# Editing an antibody against arsenate reductase

Target, arsenate reductase: MKPVIFHNAKCQKSRNGLQYIKDKKIEPEVIEYLKDKPFTVQSLKEIVKKLGVKPFEIVRTQEADYKKIYKGKIFSDDQWINILIENPRLIRRPIIVVGDKAIFGDILEHIDTLL

Starting antibody Fv, each chain numbered sequentially: VH: QVQLPESGPRLVKPSETLSLTCSVSGESITSSNRLWTWIRQHPGKGLEWIGNILAFGNADYSPSLKTRLTISIDTSKNQFYLRLNSATAADTAVYYCARDGRLRADGSDGFSVIDVWGQGTTVTVSS VL: DIVMTQSPLSLPVTPGEPASISCRSSQSLVEDDEYSRLDWYLQKPGQSPQLLIYLASNRFSGVPDRFSGSGSGTYFTLKISRVEAEDVGVYYCMQDLDLPLTFGQGTKVEIK

Predicted complex (target, then binder):
């Protein structure tokens, strides 16, 4: 199956993940999620399920908007999904999806488990 | 077009509670995960952030005001509120409500920035 | 709290001439994604503040291109390439990195 990478070209970890896939002679579908706005509630729930995590585990807690708006507060899983739809910069990147599986592509060796 | 008129008593006696309402028009206060903000401007001085609230009811307060301050929201009335207890002359100011937008940089959306202000209402704390 | 310091505090200008306002922060406003969380507001006489520039250099919708912002880290500049009479008012920088949000003291721009 063709990999899909949710990519941010300004992020070194995301660039490294994309290049790692390309170095294996694989052409992934690249989605620049901060520009294309690909996520719906349903599609993001599916990605979180494929990752095998809770929605909060995909949150970048180092972001200024996390610290300014959401830090120290409690939200349900459904609330986090909606927050992330409206604040896609808070989503950990890159995310790599192949079929029914997904991983975070910031640890390059983990990409091998998916390919 | 979004408008944020402030309302409430313009004169407050010392030790009493300063209470203001921001009435949101042109958008639903619940239609997004926006920050709804209070800011004040002292006579002859600059701007001071007071606090903010999410539609979920979660609030943040300026540390200097936190012990006297409550910010609340009523989504059914499309309003949010400022309550500042034990008012003193130092609380005399123009009070603004404000809203964060989701603004774009480098072709990317999602930056939370104050982009809409109310008209402001002057509150005087005096005997 | 992050302290914001503007210079000058008063700026008399001649229409048609450039103007420049500086803003310094007590700590870096750069977050991991390389954006500086510094915004500029104009408060015209008798009006509420209005957003001019966000994230140091991005003009808000409807702001004329004679306004530009630059800088990163701890030092920022707002420039007006050719001042017009409608540009008078008080200019504020604000840091948008950490709570409490804090403003500079303001720079009053007025016609000579």
């Amino acid at each position: 199956m063709k990999p899909v990478i949710f990519h941010n070209a300004k992020c070194q970890k995301s660039r490294n993940g994309l290049q790692y896939i390309k170095d294996k002679k694989i052409e992934p579908e690249v989605i620049e999620y901060l520009k294309d706005k690909p996520f719906t509630v349903q599609s993001l729930k599916e990605i979180v399920k494929k990752l095998g995590v809770k929605p909060f585990e995909i949150v970048r807690t180092q972001e200024a908007d996390y610290k300014k708006i959401y830090k120290g507060k409690i939200f349900s899983d459904d609330q986090w999904i909606n927050i992330l739809i409206e604040n896609p910069r808070l989503i950990r990147r890159p995310i790599i999806v192949v079929g029914d599986k997904a991983i975070f592509g910031d640890i390059l060796e983990h990409i091998d488990t998916l390919l | 077009q979004v408008q944020l008129p402030e309302s409430g008593p313009r004169l407050v006696k010392p030790s009493e509670t300063l209470s203001l309402t921001c009435s949101v028009s042109g958008e639903s206060i619940t239609s997004s995960n926006r920050l709804w903000t209070w800011i004040r401007q002292h006579p002859g001085k600059g701007l001071e952030w007071i606090g903010n609230i999410l539609a979920f009811g979660n609030a943040d307060y300026s540390p200097s005001l936190k012990t006297r301050l409550t910010i609340s929201i009523d989504t059914s009335k499309n309003q949010f509120y400022l309550r500042l207890n034990s008012a003193t002359a130092a609380d005399t100011a123009v009070y603004y409500c404000a809203r964060d937008g989701r603004l774009r940089a480098d072709g990317s959306d999602g930056f939370s920035v104050i982009d809409v202000w109310g008209q402001g209402t002057t509150v005087t704390v005096s005997s | 709290d992050i302290v914001m310091t503007q210079s000058p505090l008063s700026l008399p200008v001649t229409p048609g001439e450039p103007a420049s306002i500086s803003c310094r922060s007590s700590q870096s406003l750069v977050e991991d994604d390389e954006y500086s969380r510094l915004d500029w507001y104009l408060q015209k006489p008798g009006q509420s503040p209005q957003l001019l520039i966000y994230l140091a250099s991005n003009r808000f919708s409807g702001v004329p291109d004679r306004f530009s912002g630059s800088g990163s880290g701890t030092y920022f500049t707002l420039k007006i390439s050719r001042v017009e009479a409608e540009d008078v008012g008080v200019y504020y920088c604000m840091q948008d990195l950490d709570l409490p949000l804090t403003f500079g003291q303001g720079t009053k721009v007025e016609i000579k």

All structures and binding changes here are computed predictions, not measurements.

## The heavy-chain loops

Problem: Heavy Asn58 rests on target Lys73 and Phe75, while heavy Asp60 and Asp100 form salt bridges with target Lys73 and Lys68. With heavy N58L/D60Q/D100Q, would binding suffer?

Solution: Yes, predicted binding suffers greatly, so the starting design remains the baseline. Heavy Leu58 keeps its neighbours, but heavy Gln60 only hydrogen-bonds to target Lys73, heavy Gln100 scarcely reaches target Lys68, and the pose shifts. Losing two charge pairs may contribute.

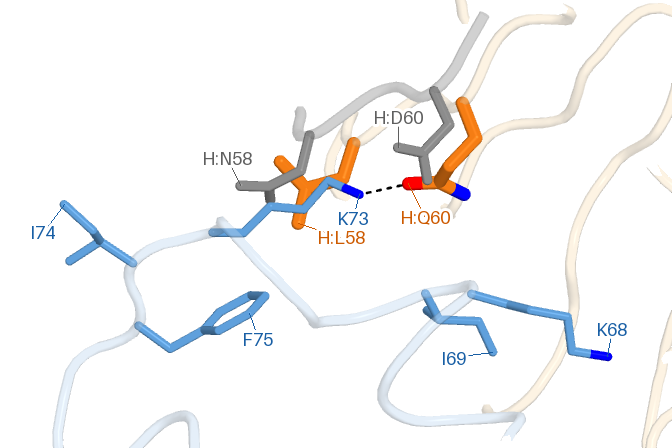
Heavy N58L/D60Q near target Lys73 and Phe75, with old side chains gray, new ones orange and target residues blue. These views use one predicted model apiece and draw its polar contacts as dashes; some don't hold up in repeat predictions, and the text doesn't count them.

Problem: Heavy Leu35 and Leu54 share target Ile69, the latter also touching target Tyr70 and Phe75. Light Asp33 pairs with target Arg89. Does heavy L35S/L54F with light D33Q bind tighter or looser?

Solution: Much looser, by prediction. The mutant has no reliable pose, so contacts cannot explain why.

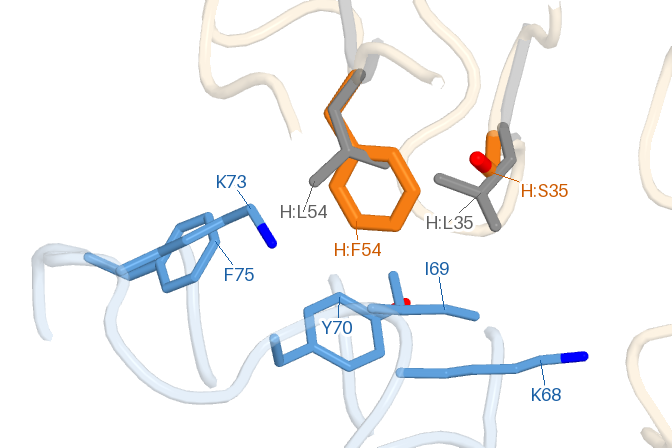
Heavy L35S/L54F near target Ile69, Tyr70 and Phe75.

Problem: Heavy Ser108 touches target Leu34, and heavy Ser112 bonds through its backbone to target Asp65 and Lys68. Heavy S108G/S112E: keep, cut or indifferent?

Solution: Cut; modelled binding worsens. Heavy Gly108 only grazes target Leu34. Heavy Glu112 retains the backbone bonds but lies against target Asp65 and Ile69, probably poor company for an acid.

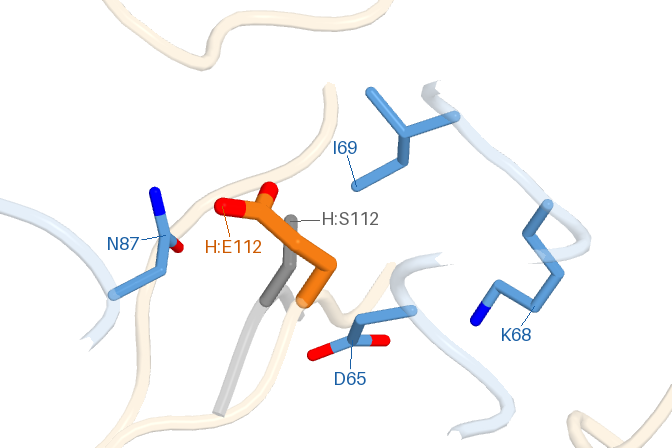
Heavy S112E near target Asp65, Lys68 and Ile69.

## Light-chain loops and their heavy-chain partners

Problem: Heavy Ser108 meets target Leu34, and light Asp33 pairs with target Arg89 near Glu63. Briefly, what does heavy S108G with light D33E do to binding?

Solution: Little is predicted to change, and the baseline stays. Heavy Gly108 has no stable partner, and light Glu33 merely brushes target Gln12. New packing elsewhere may offset these losses.

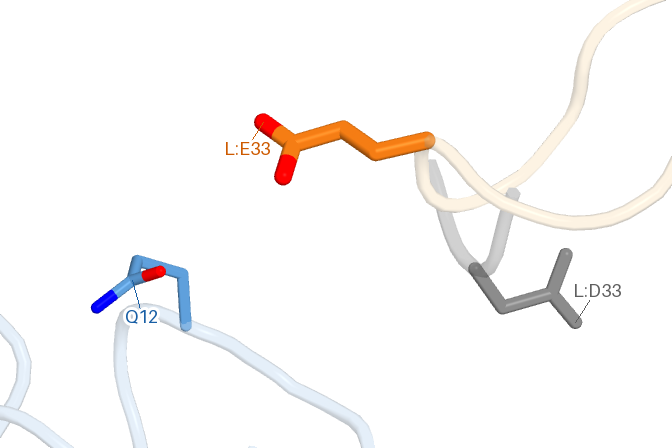
Light D33E near target Gln12, with the old binder laid onto the new pose.

Problem: Heavy Leu35 sits on target Ile69, and light Leu97 skims target Ala64. Would heavy L35D with light L97E hurt binding?

Solution: Yes, severely in the prediction. No dependable pose emerges, though placing a charge against hydrophobic target Ile69 is a plausible cost.

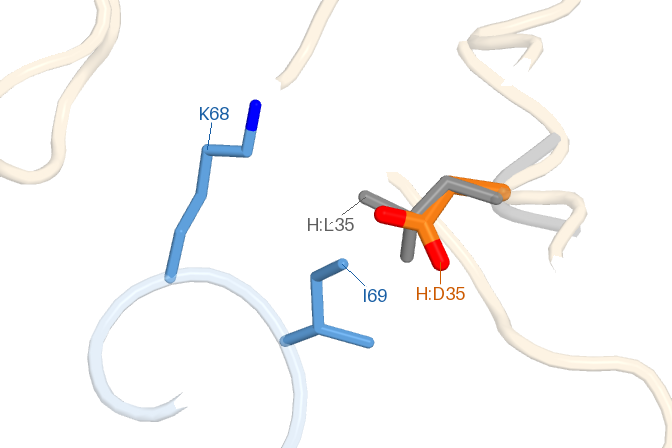
Heavy L35D near target Lys68 and Ile69, with the mutant laid onto the earlier pose.

Problem: Heavy Ser32 grazes target Glu86, heavy Asn33 hydrogen-bonds to it, and light Asp33 pairs with target Arg89. Is heavy S32N/N33R with light D33K tighter or looser?

Solution: Looser, as computed. Heavy Asn32 makes only glancing contacts, and heavy Arg33 gains a salt bridge to target Glu86, but light Lys33 finds no lasting partner. Reversing a charge beside target Arg89 may outweigh the gain.

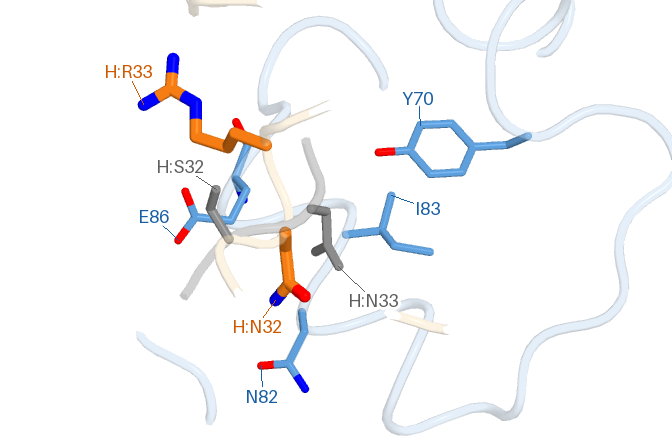
Heavy S32N/N33R near target Tyr70, Asn82 and Glu86.

## Around target Phe75 and Lys68

Problem: Heavy Phe56 lies against target Phe75, Gln79 and Ile83, and heavy Asp100 pairs with target Lys68. Light Glu31 bonds to target Ala64 near Glu63. Heavy F56M/D100H with light E31D: keep, cut or indifferent?

Solution: Keep; predicted binding improves, making this the baseline. Heavy Met56 keeps the same neighbours, heavy His100 has no consistent contact, and light Asp31 leaves target Ala64. Light Asp33 gains a salt bridge to target Arg60. That bridge or methionine's flexibility may help, but no edit is isolated.

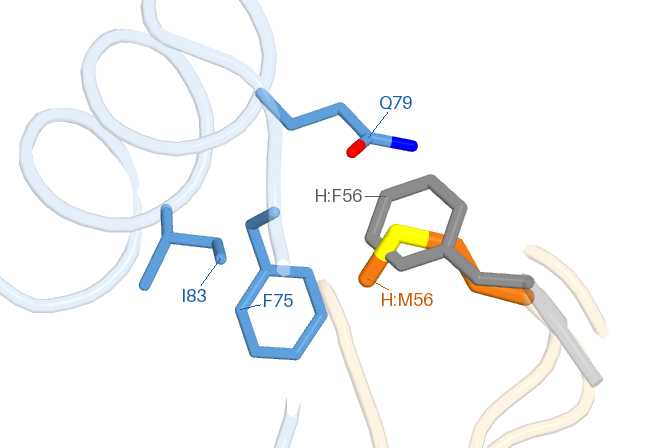
Heavy F56M near target Phe75, Gln79 and Ile83.

Problem: Heavy Asn58 touches target Lys73 and Phe75, heavy Gly110 skims target Asp65 and Arg89, and light Asp31 sits near target Glu63. How does heavy N58Q/G110R with light D31Y affect binding?

Solution: It impairs modelled binding. Heavy Gln58 and light Tyr31 add hydrogen bonds to target Ile74 and Glu63, respectively. However, heavy Arg110 approaches target Lys37, and salt bridges to target Lys10 and Lys37 vanish, suggesting repulsion.

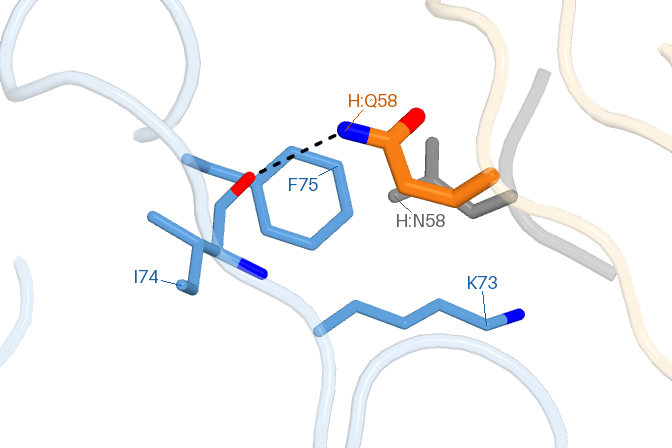
Heavy N58Q near target Lys73, Ile74 and Phe75.

Problem: Heavy Asn58 contacts target Lys73 and Phe75, heavy Gly107 brushes target Lys35, and light Asp96 pairs with target Lys68. Would heavy N58I/G107K with light D96E weaken binding?

Solution: Yes, the predicted loss is large. Heavy Ile58 keeps its neighbours, heavy Lys107 has no settled contact, and light Glu96 keeps only a backbone bond. Salt bridges to target Lys10 and Lys37 also break, perhaps because another lysine suits this positive patch poorly.

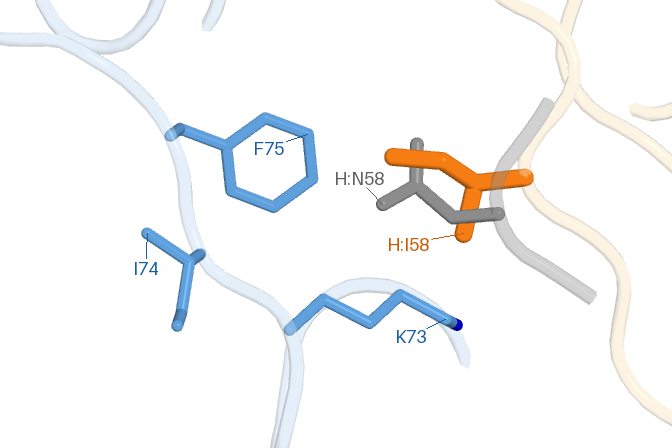
Heavy N58I near target Lys73, Ile74 and Phe75.

## The target's arginines and Lys67

Problem: Light Asp33 now pairs with target Arg60, Arg89 and Arg93, while light Leu97 hardly reaches target Ala64 and Lys68. Is light D33E/L97D tighter or looser than the baseline?

Solution: Tighter, by prediction, and both edits carry forward. Light Glu33 bridges target Arg89 and Arg93 and hydrogen-bonds to target Asn8. Light Asp97 gains a salt bridge to target Lys67, a likely benefit where leucine contributed little.

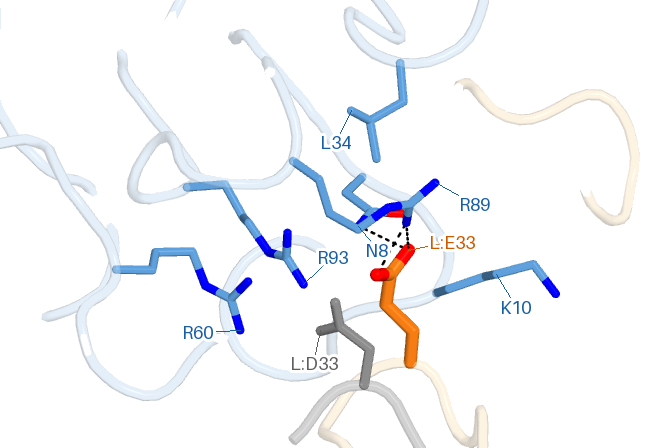
Light D33E near target Asn8, Arg60, Arg89 and Arg93.

Problem: Light Asp32 pairs with target Arg60 and Arg93, and light Asp97 with target Lys67. Light D32N/D97S: keep, cut or indifferent?

Solution: Cut; computed binding falls sharply. Light Asn32 rests on target Gln62, and light Ser97 loses regular contact. Neutral polar groups apparently cannot replace these salt bridges together.

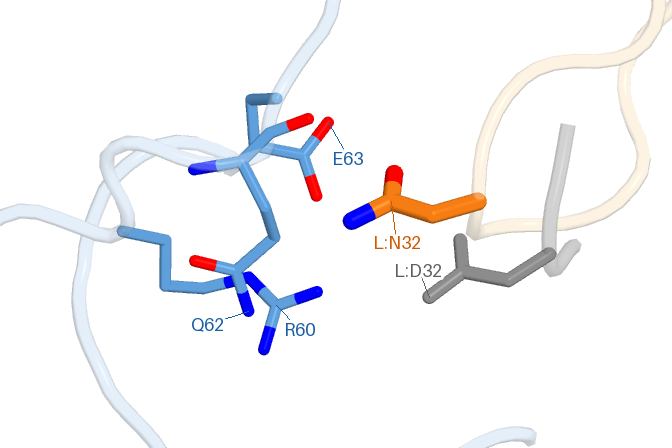
Light D32N near target Arg60 and Gln62, with the old binder laid onto the new pose.

## Around target Lys10, Glu86 and Arg89

Problem: Heavy Leu35 touches target Ile69, heavy Asp106 pairs with target Lys10, and heavy Ser108 hydrogen-bonds to target Arg89. Would binding suffer with heavy L35Q/D106K/S108E?

Solution: Yes, it is expected to suffer badly. Heavy Glu108 bridges target Lys10 and Arg89, but heavy Lys106 makes little contact and several backbone bonds disappear. The charge reversal, or polar heavy Gln35 against target Ile69, may be responsible.

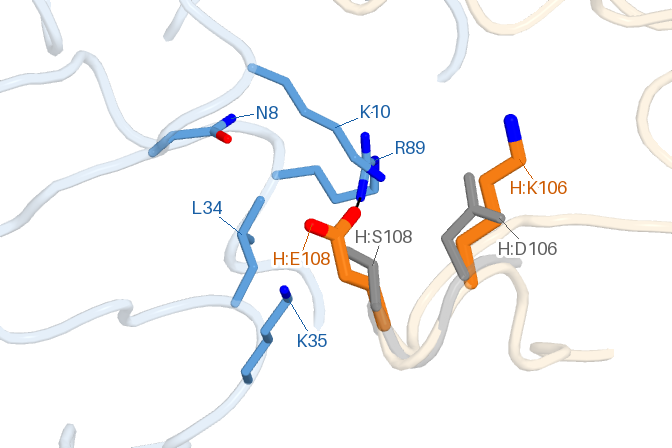
Heavy D106K/S108E near target Lys10, Lys35 and Arg89.

Problem: Heavy Asn33 hydrogen-bonds to target Asn87 and the backbone of target Glu86. Light Asp98 leans on target Lys67. Is heavy N33Q with light D98V tighter or looser?

Solution: Looser, as modelled. Heavy Gln33 still touches target Glu86 but loses both bonds, perhaps because it is too long. Light Val98 no longer holds target Lys67.

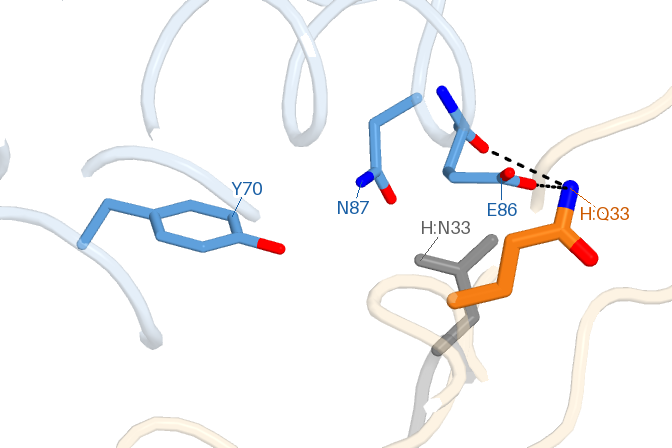
Heavy N33Q near target Glu86 and Asn87.

Problem: Heavy Asp106 pairs with target Lys10, light Asp96 pairs with target Lys68, and light Asp98 touches target Lys67. What does heavy D106G with light D96S/D98E do to binding?

Solution: Predicted binding is about level, so the baseline stands. Heavy Gly106 bonds to target Lys10 through its backbone, while light Ser96 and Glu98 make faint contacts. Heavy His100 and Ser112 gain hydrogen bonds to target Lys68, possibly compensating.

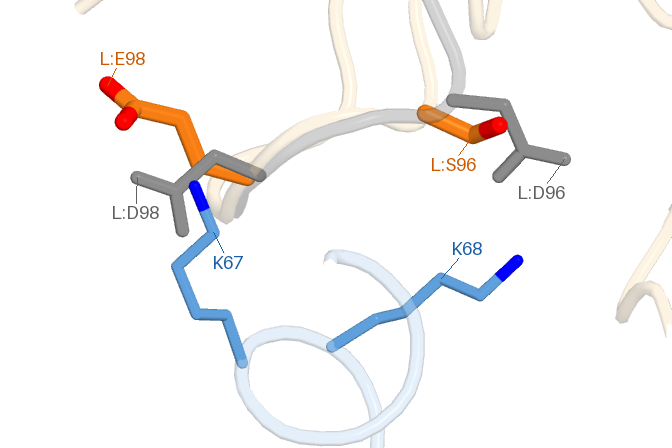
Light D96S/D98E near target Lys67 and Lys68.

Problem: Heavy Asn58 rests on target Lys73 and Phe75, heavy Gly107 grazes target Lys35, and heavy Ser108 bonds to target Arg89. Heavy N58A/G107D/S108G: keep, cut or indifferent?

Solution: Keep; predicted binding improves, and this mutant becomes the baseline. Heavy Ala58 still touches target Lys73, heavy Asp107 forms a salt bridge with target Arg89, and the heavy Gly108 backbone bonds to target Lys37. An acid beside a flexible glycine probably suits this positive patch, though the edits' contributions cannot be separated.

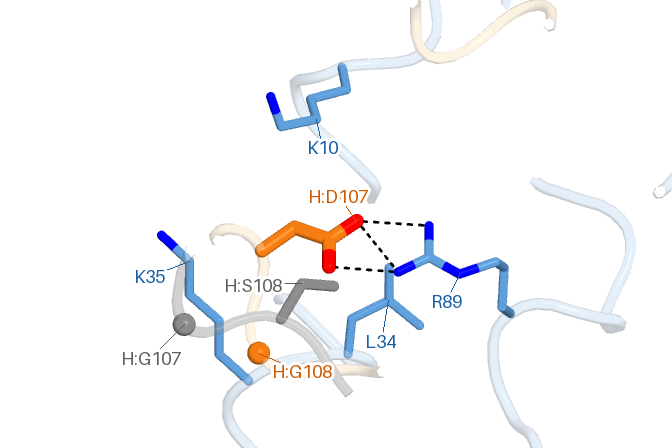
Heavy G107D/S108G near target Lys10, Leu34 and Arg89, with the old binder laid onto the new pose.

## The whole interface

The best design carries heavy F56M/N58A/D100H/G107D/S108G and light E31D/D33E/L97D. Its interface is confidently modelled, and it is predicted to bind far better than the start.

Its sequence: VH: QVQLPESGPRLVKPSETLSLTCSVSGESITSSNRLWTWIRQHPGKGLEWIGNILAMGAADYSPSLKTRLTISIDTSKNQFYLRLNSATAADTAVYYCARHGRLRADDGDGFSVIDVWGQGTTVTVSS VL: DIVMTQSPLSLPVTPGEPASISCRSSQSLVDDEEYSRLDWYLQKPGQSPQLLIYLASNRFSGVPDRFSGSGSGTYFTLKISRVEAEDVGVYYCMQDDDLPLTFGQGTKVEIK

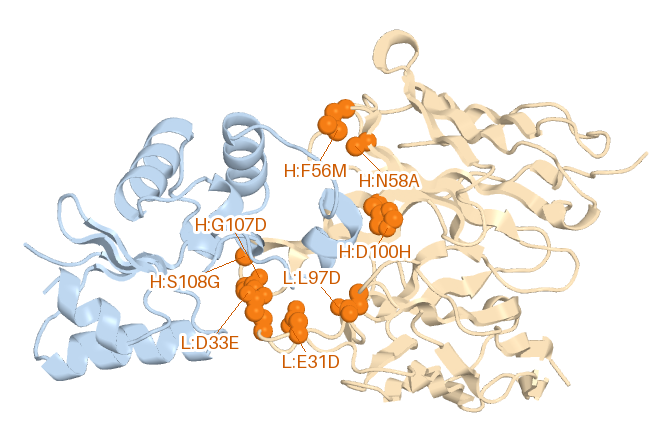
The final complex, with the target pale blue, the binder pale orange and changed side chains as orange spheres.

The predictions favor acids facing the target's basic residues. Light Asp32 and Glu33 together cover target Arg60, Arg89 and Arg93, and light Asp97 meets target Lys67. Heavy Asp60 and Asp107 pair with target Lys73 and Arg89. Not every acid is essential: heavy Asp100, heavy Asp106 and light Asp96 are replaceable in some combinations.

The favored designs also keep hydrophobic heavy Leu35 and Leu54 on target Ile69, and heavy Met56 on target Phe75. Heavy Asn33 supplies a short amide for target Glu86 and Asn87, and heavy Ser112 bonds through its backbone to target Asp65 and Lys68. Small residues appear to suit heavy positions 58 and 108.

With the caution that every mutant combines edits, the predictions argue against polar residues at heavy 35, bulkier ones at heavy 58, neutralizing light 32 and 97 together, and positive charges at light 33 or heavy 106, 107 and 110.